# Design Notebook: An Antibody Fv Against a DUF2795 Domain-Containing Protein from Methanoculleus

Target, DUF2795 domain-containing protein (the sequence may be one domain of it): MEVIETALPTAMTNSRIHEYLREAPYPATRQALVDRARKTGAPGDILRALERLPERLYASPDAVIETIGMLV

Starting antibody, heavy and light variable domains, each numbered sequentially along its chain: VH: EVQLVESGGGLVQPGGSLRLSCAASGFSISDYAIHWVRQAPGKGLEWVAYIDLDVDTISYADSVKGRFTISADTSKNTAYLQMNSLRAEDTAVYYCARDLSEFLRVFAYWGQGTLVTVSS VL: DIQMTQSPSSLSASVGDRVTITCRASQSIYSFLAWYQQKPGKAPKLLIYSASNLQSGVPSRFSGSRSGTDFTLTISSLQPEDFATYYCQQGLWFQDTLTFGQGTKVEIK

Backbone model:
């Protein structure tokens, strides 16, 4: 598995997606992200975004969010 | 082919009301958010509102909160913008637009626009 | 709200010129930035999404780049059909609001 890291500055607090990413076991697999988000009641759009992530290790919530921005 | 067709624009007095329609074809409005974006004469683009039926979410720009209501009728595949308490600054061409995908709030598809003029 | 500050407000250029338009976000928007072209009397046309990805059917002379919260649209060799107004737009899908830059009008010199 490839580990994805980002050094981009975080300017977003209280984002609804951060609520569901905060407690995942980083570095996290796609399945770990989905499982944690489902357990904490994430809405369908967040779950679908996580389910479409490439099979890689994600170093942080910012790495996850940046990767979602590349999905089409 | 994805298409969006706005209708319902016209001339209205300040304080009046108007309802805009956005008829969609080539996709289901249950699957993508529909946005309203307006442009005052000679001015830039201003996002107004969206409705996302998949997650039952609606949002408005501060400039229209409490006065405008976005809604949808899936049986007609049509979104609506009910505009109340209209002001001169609401004068604009109103476009409806659809996201490129559910994860990208980027407007690949636009209607032709409908003009709303608020004037005495 | 996230503010998008676009510069310049207008510019004059000749066919064949390299044109650069910039847009700065008031806070991080990751790569969730789009560029649009609009001609008078027409709806905007999507050029670039996710900061640097070219929309289908858009000529390769258009490109986008990002450095932190600064975003750039470049037209490598301006063509007669490129005289238009250009807008940036932030589109964080997990946020409630969307905002546009104020626009850059590209005029013939």
């Amino acid at each position: 598995m490839e580990v994805i890291e980002t050094a981009l500055p975080t300017a977003m607090t209280n984002s609804r997606i951060h609520e569901y990413l905060r407690e995942a076991p980083y570095p996290a697999t796609r399945q770990a992200l989905v499982d944690r988000a489902r357990k904490t009641g994430a809405p369908g759009d967040i779950l679908r975004a996580l389910e479409r992530l490439p099979e890689r290790l994600y170093a942080s919530p910012d790495a996850v969010i940046e990767t979602i921005g590349m999905l089409v | 082919e994805v298409q969006l067709v706005e209708s319902g624009g016209g001339l209205v007095q300040p304080g009046g009301s108007l309802r805009l329609s956005c008829a969609a074809s080539g996709f289901s409005i249950s699957d993508y958010a529909i946005h309203w974006v307006r442009q005052a004469p000679g001015k830039g683009l201003e996002w107004v509102a969206y409705i996302d039926l998949d997650v039952d979410t609606i949002s408005y720009a501060d400039s229209v909160k409490g006065r405008f209501t976005i809604s949808a009728d899936t049986s007609k595949n049509t979104a609506y913008l009910q505009m109340n308490s209209l002001r001169a600054e609401d004068t604009a061409v109103y476009y409806c637009a659809r996201d490129l995908s559910e994860f990208l709030r980027v407007f690949a598809y636009w209607g032709q626009g409908t003009l709303v003029t608020v004037s005495s | 709200d996230i503010q998008m500050t676009q510069s310049p407000s207008s510019l004059s250029a000749s066919v064949g010129d390299r044109v650069t338009i910039t847009c700065r976000a008031s806070q991080s928007i990751y790569s969730f930035l789009a560029w649009y072209q609009q001609k008078p009397g027409k709806a905007p046309k999507l050029l670039i999404y996710s900061a640097s990805n070219l929309q289908s059917g858009v000529p390769s002379r258009f490109s986008g780049s990002r450095s932190g919260t600064d975003f750039t649209l470049t037209i490598s060799s301006l063509q007669p059909e490129d005289f238009a107004t250009y807008y940036c737009q932030q589109g964080l899908w997990f946020q409630d609001t969307l905002t546009f830059g104020q626009g850059t009008k590209v005029e013939i010199k």

Every structure and every effect on binding described here was predicted in silico; nothing was measured.

## Round 1: light p.Trp93Phe

The mutation p.Trp93Phe in CDR-L3 of the light chain gave a predicted gain, and it was carried into the working design. Trp93 had spread over the target's Ile17, Asp45, Ile46, Ala49 and Ile68. Phe93 kept a steady contact only with Ile68. The contact list shrank, so it does not account for the improvement. A smaller ring that stays aromatic and greasy may simply have been easier to fit against this largely hydrophobic patch.

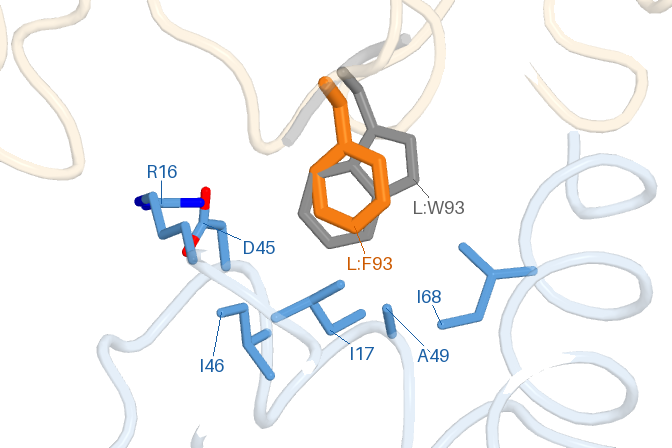
Close-up of light p.Trp93Phe, with the old side chain gray, the new one orange and the target's Arg16, Ile17, Asp45, Ile46, Ala49 and Ile68 blue. The close-ups each come from a single predicted structure, whose polar contacts are dashed; the text counts only contacts that most of the models share.

## Round 2: heavy p.Phe103Tyr

With p.Phe103Tyr in CDR-H3 of the heavy chain, predicted binding was weaker, and the working design stayed as it was. Phe103 had rested on the target's Arg48, Ala49, Arg52 and Leu71. Tyr103 formed a hydrogen bond to Arg52 and still touched Arg52 and Leu71, but it lost Arg48 and Ala49. The added hydroxyl probably cost more in this partly greasy setting than its new hydrogen bond returned.

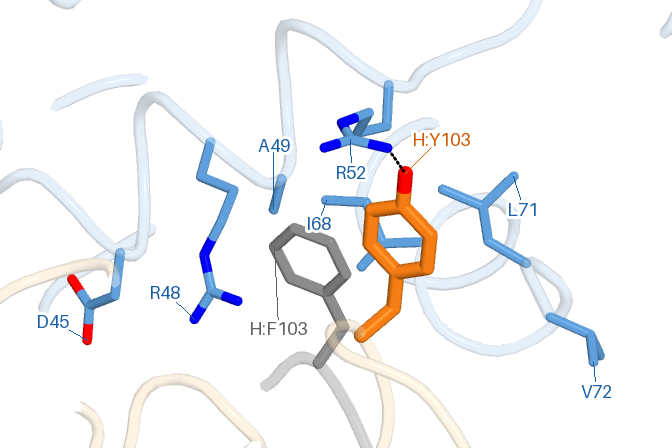
Close-up of heavy p.Phe103Tyr beside the target's Asp45, Arg48, Ala49, Arg52, Ile68, Leu71 and Val72.

## Round 3: light p.Ser31Val

The mutation p.Ser31Val, in CDR-L1 of the light chain, was predicted to stabilize the complex and joined the working design. Ser31 had made a hydrogen bond to the target's Glu66. Val31 gave that up and lay against Gly69 and Met70 instead. The likely reason is that a small hydrophobic side chain suited these neighbors better than a polar one, even at the price of a hydrogen bond.

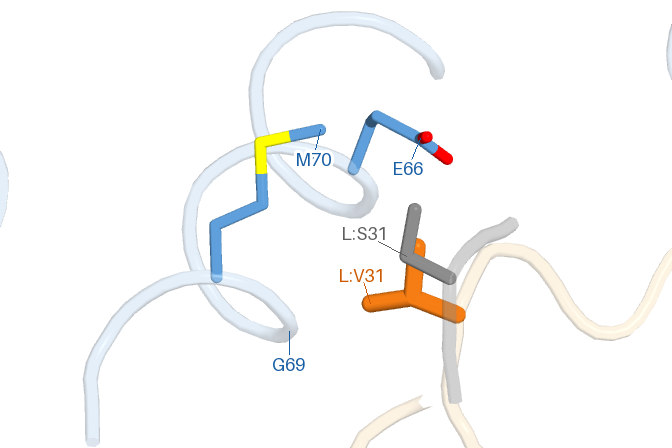
Close-up of light p.Ser31Val beside the target's Glu66, Gly69 and Met70.

## Round 4: light p.Tyr30Asn

For p.Tyr30Asn, also in CDR-L1 of the light chain, the predicted effect was strongly negative, and the mutation was dropped. Tyr30 had made a hydrogen bond to the target's Asp62 while lying against Asp62, Ile65 and Glu66. Asn30 still reached Met12, Ile65 and Glu66, and it made a hydrogen bond to the backbone of Asp62. However, the binder settled differently, and the salt bridge between light Arg66 and the target's Glu66 disappeared. Asparagine has no aromatic ring, which probably left this contact much poorer.

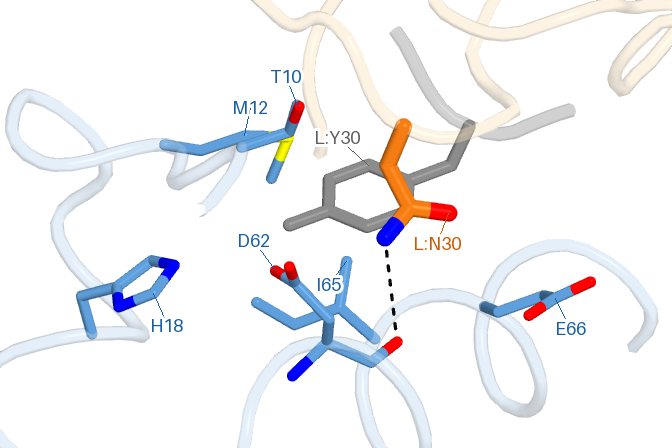
Close-up of light p.Tyr30Asn beside the target's Thr10, Met12, His18, Asp62, Ile65 and Glu66.

## Round 5: heavy p.Phe103Tyr

The mutation p.Phe103Tyr was tried again, now with light Val31 present, and was once more predicted to destabilize the complex. The working design did not change. Phe103 had covered the target's Arg48, Ala49 and Arg52. Tyr103 moved toward Arg52, Leu71 and Val72, with a hydrogen bond to the backbone of Val72. Heavy Asp52 gained a salt bridge with Arg48 while heavy Glu102 lost its own. As before, the extra polar group seemed a poor trade, whichever hydrogen bond it found.

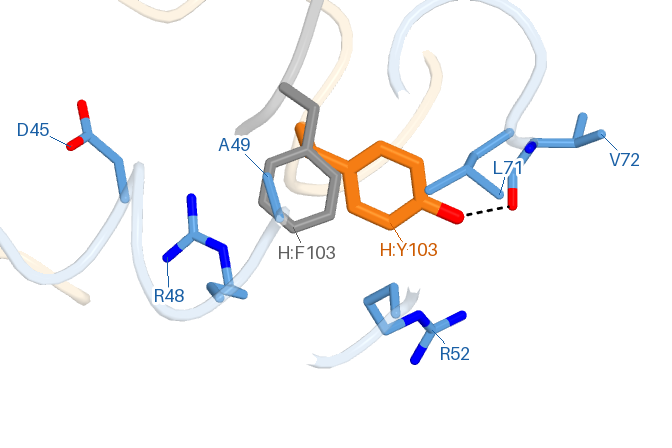
Close-up of heavy p.Phe103Tyr beside the target's Asp45, Arg48, Ala49, Arg52, Leu71 and Val72.

## Round 6: light p.Tyr30Lys/p.Phe93Leu/p.Phe94Val

These three light-chain mutations, one in CDR-L1 and two in CDR-L3, together brought a large predicted loss and were not kept. In the working design, Tyr30 bonded to the target's Asp62, Phe93 lay on Ile68, and Phe94 sat among Ser15, Ile17 and Ile65. The model found no reliable placement for the variant, so its new contacts cannot be read. Three aromatic rings vanished at once, a plausible cause, though the shares cannot be separated.

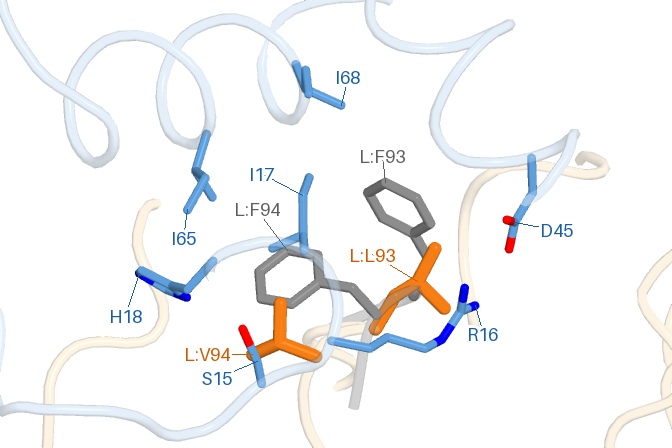
Close-up of light p.Phe94Val and p.Phe93Leu, the variant laid onto the earlier design's pose, with the target's Ser15, Arg16, Ile17, His18, Asp45, Ile65 and Ile68.

## Round 7: heavy p.Phe103His with light p.Tyr30Thr/p.Phe32Leu

This set, in CDR-H3 and CDR-L1, made predicted binding far weaker, and the working design stood. Heavy Phe103 had touched the target's Arg48, Ala49 and Arg52. Light Tyr30 had held Asp62, and light Phe32 had rested on Ile68 and Gly69. No trustworthy pose emerged for the variant. Losing aromatic surface at both light-chain positions may have contributed, but no single mutation can be blamed.

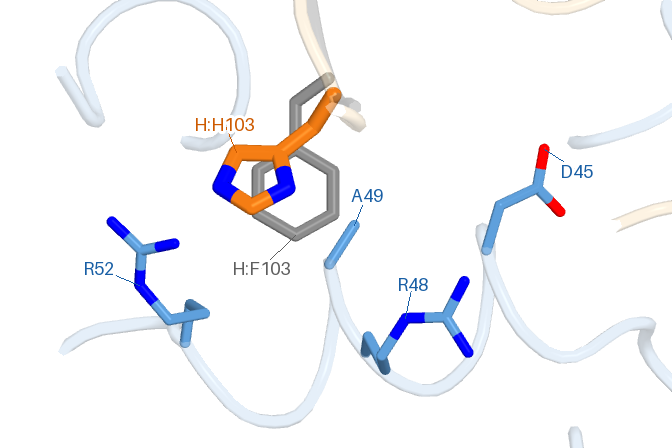
Close-up of heavy p.Phe103His, the variant laid onto the earlier design's pose, with the target's Asp45, Arg48, Ala49 and Arg52.

## Round 8: heavy p.Asp54Thr/p.Arg105Val with light p.Phe94Met

Mutations in CDR-H2, CDR-H3 and CDR-L3 combined here for a strongly negative predicted effect, and none was retained. Heavy Asp54 had formed a salt bridge with the target's Arg48, which Thr54 replaced with a hydrogen bond. Heavy residue 105 had no steady target contact before or after. Light Phe94 had sat against Ser15, Ile17 and Ile65, whereas Met94 only grazed Ser15, Arg16 and Ile17. The weaker charge pairing and the lost ring may both have mattered.

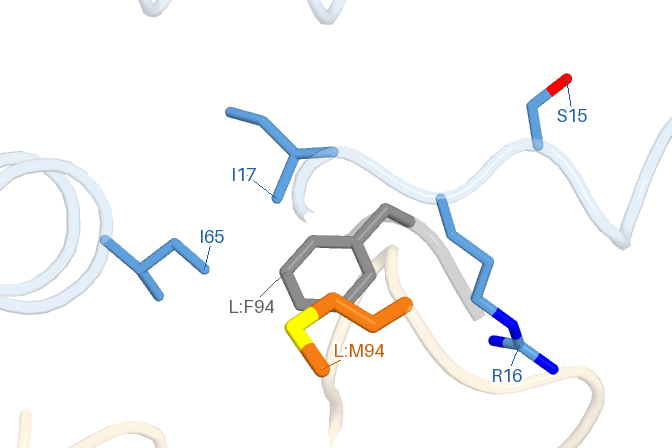
Close-up of light p.Phe94Met, the old binder laid onto the new pose, with the target's Ser15, Arg16, Ile17 and Ile65.

## Round 9: heavy p.Asp54Lys with light p.Tyr49Phe/p.Phe93Leu

This trio, spanning CDR-H2, the light framework and CDR-L3, produced a predicted loss, so the working design was unchanged. Heavy Lys54 put a positive charge near the target's Arg48, where Asp54 had made a salt bridge. Light Phe49 no longer held Val72 as Tyr49 had. Light Leu93 still lay on Ile68. Repulsion between the two positive charges is a reasonable suspect, but the other two mutations were not tested apart from it.

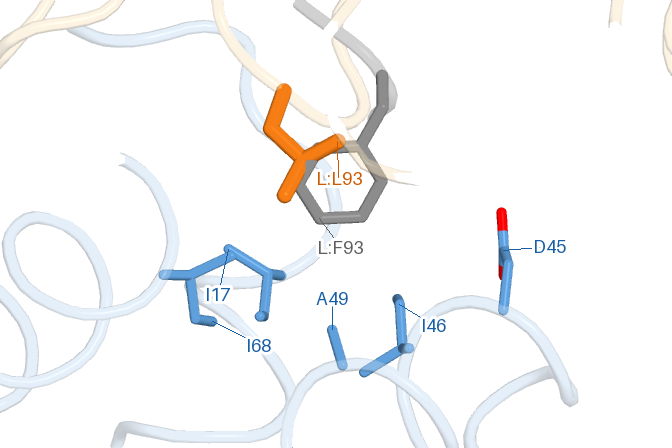
Close-up of light p.Phe93Leu beside the target's Ile17, Asp45, Ile46, Ala49 and Ile68.

## Round 10: heavy p.Glu102Trp with light p.Asn53Met/p.Phe94Asn

The mutations, in CDR-H3, CDR-L2 and CDR-L3, were together predicted to destabilize the complex severely and were discarded. Heavy Glu102 had paired with the target's Arg48, light Asn53 had no steady contact, and light Phe94 had nestled against Ser15, Ile17 and Ile65. The variant's pose was too uncertain to interpret. A polar asparagine in place of Phe94, next to two isoleucines, is one likely contributor.

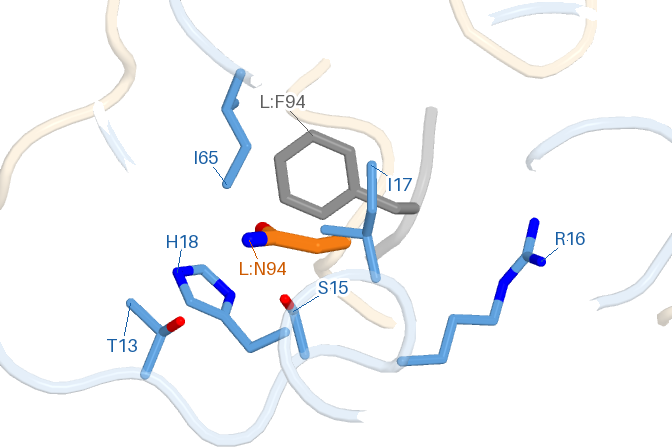
Close-up of light p.Phe94Asn, the variant laid onto the earlier design's pose, with the target's Thr13, Ser15, Arg16, Ile17, His18 and Ile65.

## Round 11: light p.Ser28Ala/p.Ser50Ala/p.Phe94Tyr

With these three light-chain mutations, in CDR-L1, CDR-L2 and CDR-L3, predicted binding was much weaker, and the working design remained. Ser28 had only brushed the target's Pro9. Ser50 had made a hydrogen bond to the backbone of Gly69, which alanine's side chain cannot do. Phe94 had contacted Ser15, Ile17 and Ile65. Because no dependable pose was obtained, the damage cannot be divided among the three.

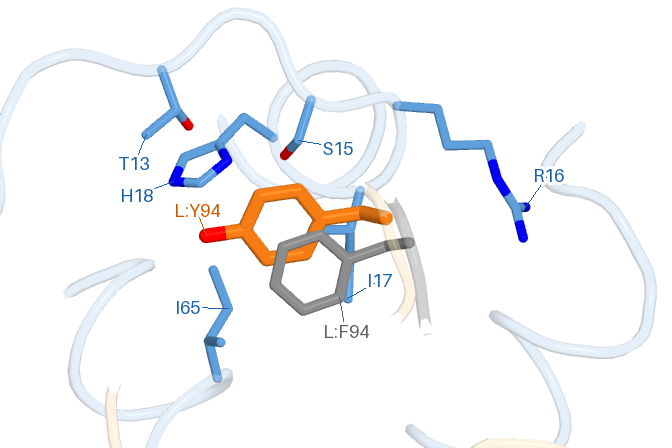
Close-up of light p.Phe94Tyr, the variant laid onto the earlier design's pose, with the target's Thr13, Ser15, Arg16, Ile17, His18 and Ile65.

## Round 12: heavy p.Val55Lys with light p.Tyr30Met/p.Phe94Met

This combination, in CDR-H2, CDR-L1 and CDR-L3, gave a large predicted loss and went no further. Heavy Val55 had lain against the target's Asp45, light Tyr30 had bonded to Asp62, and light Phe94 had touched Ser15, Ile17 and Ile65. The model could not place the variant with confidence. Methionine is greasy but not aromatic, so the loss of two rings is a plausible, untested explanation.

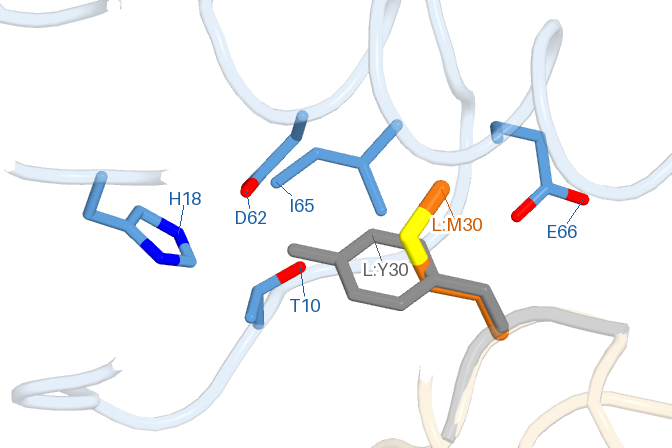
Close-up of light p.Tyr30Met, the variant laid onto the earlier design's pose, with the target's Thr10, His18, Asp62, Ile65 and Glu66.

## Round 13: heavy p.Arg105Asp

The single mutation p.Arg105Asp, in CDR-H3 of the heavy chain, had a negative predicted effect and was set aside. Neither Arg105 nor Asp105 held a steady contact with the target. The binder did settle differently, and light Phe93 lost a backbone hydrogen bond to the target's Arg16. The contacts do not explain why reversing this charge hurt.

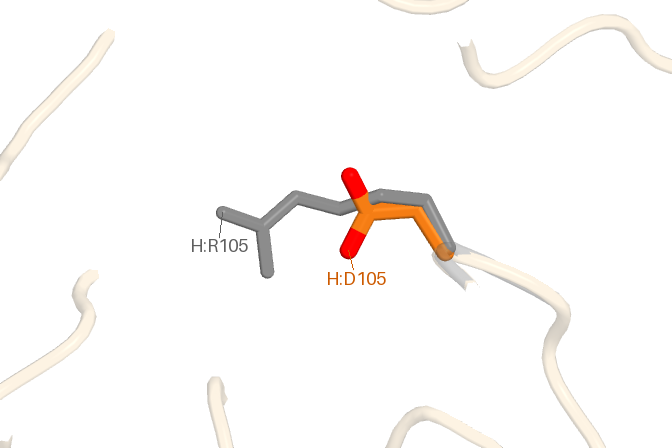
Close-up of heavy p.Arg105Asp, the old binder laid onto the new pose, with no target residue close enough to be drawn.

## Round 14: heavy p.Val55Gly with light p.Val31Ser/p.Gln95Ser

Together, these mutations in CDR-H2, CDR-L1 and CDR-L3 weakened predicted binding, leaving the working design in place. Heavy Gly55 merely skimmed the target's Asp45, which Val55 had covered. Light Ser31 lost Gly69 and Met70 and came only loosely near Glu66. Light residue 95 went from a slight touch on Ser15 to nothing steady. Less hydrophobic side chain at positions 55 and 31 fits the result, without showing which counted more.

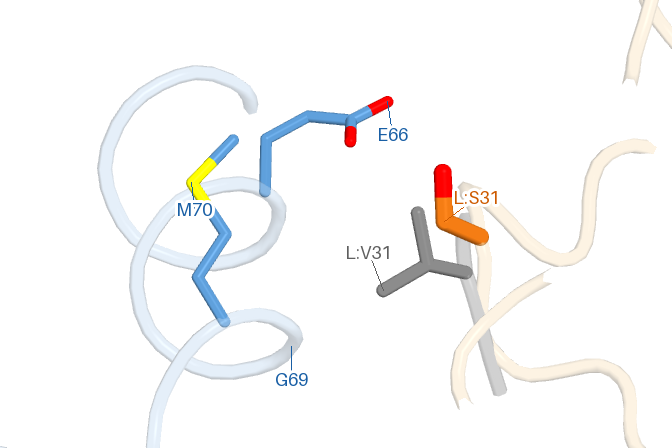
Close-up of light p.Val31Ser beside the target's Glu66, Gly69 and Met70.

## Round 15: heavy p.Glu102Ser with light p.Val31Thr/p.Gln95Thr

This set, in CDR-H3, CDR-L1 and CDR-L3, was predicted to destabilize the complex and was not adopted. Heavy Glu102 gave up its salt bridge with the target's Arg48, and Ser102 offered only a backbone hydrogen bond there. Light Thr31 just grazed Gly69, while light Thr95 gained contact with Asn14. Heavy Asp52 picked up a salt bridge with Arg48, yet the total still fell. The weakened contact at light position 31 may be part of the reason.

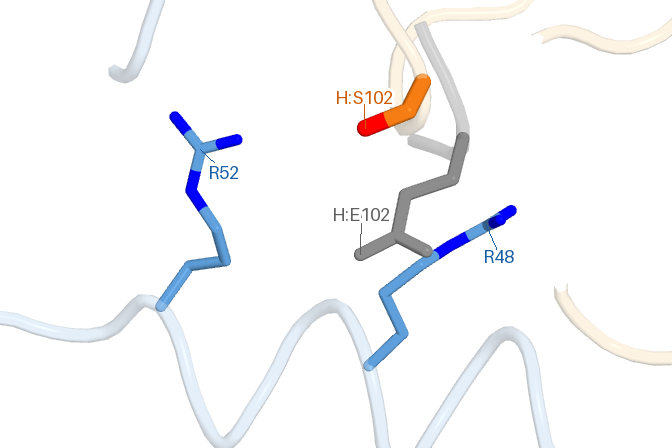
Close-up of heavy p.Glu102Ser beside the target's Arg48 and Arg52.

## Round 16: heavy p.Asp56Ser/p.Thr57Ile/p.Glu102Val

Two mutations in CDR-H2 and one in CDR-H3 of the heavy chain gave a predicted gain together, and all three entered the working design. Ser56, like Asp56, had no steady contact. Ile57 reached the target's Asp45, where Thr57 had touched nothing steadily. Val102 exchanged a salt bridge with Arg48 for nonpolar contact with it, while heavy Asp52 formed a new salt bridge to the same arginine. That replacement charge pair may explain why losing Glu102 was tolerated.

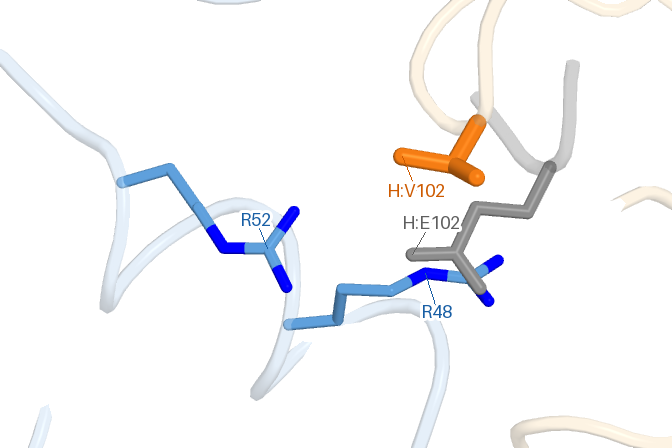
Close-up of heavy p.Glu102Val beside the target's Arg48 and Arg52.

## Round 17: light p.Phe94Tyr

Tested alone, p.Phe94Tyr in CDR-L3 of the light chain caused a large predicted loss, and the working design kept Phe94. That phenylalanine had lain against the target's Ile17, Ile46 and Ile65, with a backbone hydrogen bond to Arg16. Tyr94 held Ile17 and Ile46, gained Asn14 and lost Ile65. The hydroxyl was probably unwelcome among the isoleucines, although the ring itself was kept.

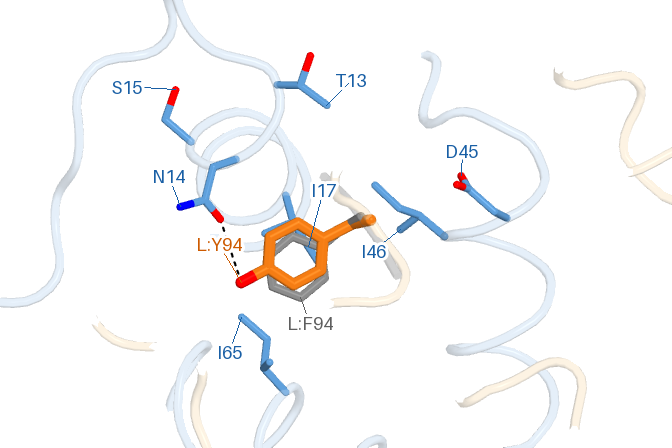
Close-up of light p.Phe94Tyr beside the target's Thr13, Asn14, Ser15, Ile17, Asp45, Ile46 and Ile65.

## Round 18: heavy p.Phe103Leu with light p.Gln95Ser/p.Asp96Ser

With these mutations, one in CDR-H3 and two in CDR-L3, predicted binding was stronger, and all three were carried forward. Heavy Leu103 kept the target's Ala49, Arg52 and Leu71 and let go of Val72. Light Ser95 had no steady contact. Light Ser96 lost Asp96's salt bridge with Arg16 but lay against Ala11. Elsewhere, heavy Ile57 reached Ala11 and heavy Ile58 reached Leu8. These added hydrophobic contacts may have outweighed the lost charge pair, though the mutations were not separated.

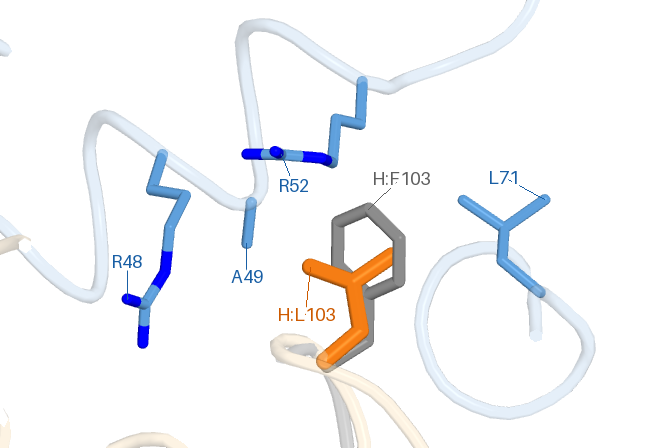
Close-up of heavy p.Phe103Leu, the old binder laid onto the new pose, with the target's Arg48, Ala49, Arg52 and Leu71.

## The final design

The design from Round 18 was the overall best, with a large predicted gain over the start. It carried heavy p.Asp56Ser/p.Thr57Ile/p.Glu102Val/p.Phe103Leu and light p.Ser31Val/p.Trp93Phe/p.Gln95Ser/p.Asp96Ser.

Final heavy and light variable domains: VH: EVQLVESGGGLVQPGGSLRLSCAASGFSISDYAIHWVRQAPGKGLEWVAYIDLDVSIISYADSVKGRFTISADTSKNTAYLQMNSLRAEDTAVYYCARDLSVLLRVFAYWGQGTLVTVSS VL: DIQMTQSPSSLSASVGDRVTITCRASQSIYVFLAWYQQKPGKAPKLLIYSASNLQSGVPSRFSGSRSGTDFTLTISSLQPEDFATYYCQQGLFFSSTLTFGQGTKVEIK

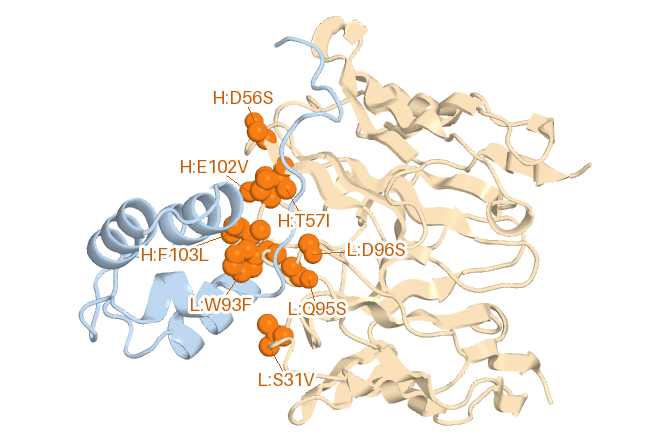
The whole final complex, with the target pale blue, the binder pale orange and the side chains that differ from the start shown as orange spheres.

## What this target wants from a binder

The predictions favored an aromatic, greasy light chain against the target's isoleucines. At light position 94, phenylalanine was the clear preference: tyrosine alone was much worse, and valine, methionine and asparagine appeared only in failing combinations. At light position 93, phenylalanine improved on tryptophan, while leucine was seen only in losing sets. Light Tyr30, which met the target's Asp62, Ile65 and Glu66, was best left alone, since asparagine by itself was costly. Light position 31 favored valine, beside Gly69 and Met70, over serine.

On the heavy chain, the target's Arg48 called for negative charge. In the final model, Asp52 and Asp54 both paired with it, and lysine or threonine at 54 occurred only in losing sets. With those aspartates in place, valine was tolerated at 102. Position 103 favored a purely hydrophobic side chain: tyrosine lost twice to phenylalanine, and leucine arrived within a winning set. Isoleucine at 57, touching Ala11 and Asp45, also came with a gain, but its own share is unknown.

The predictions advised against adding polar groups at light 94 or heavy 103, removing the ring at light 30, or placing positive charge near Arg48. They also disfavored aspartate at heavy 105, for reasons the contacts did not reveal.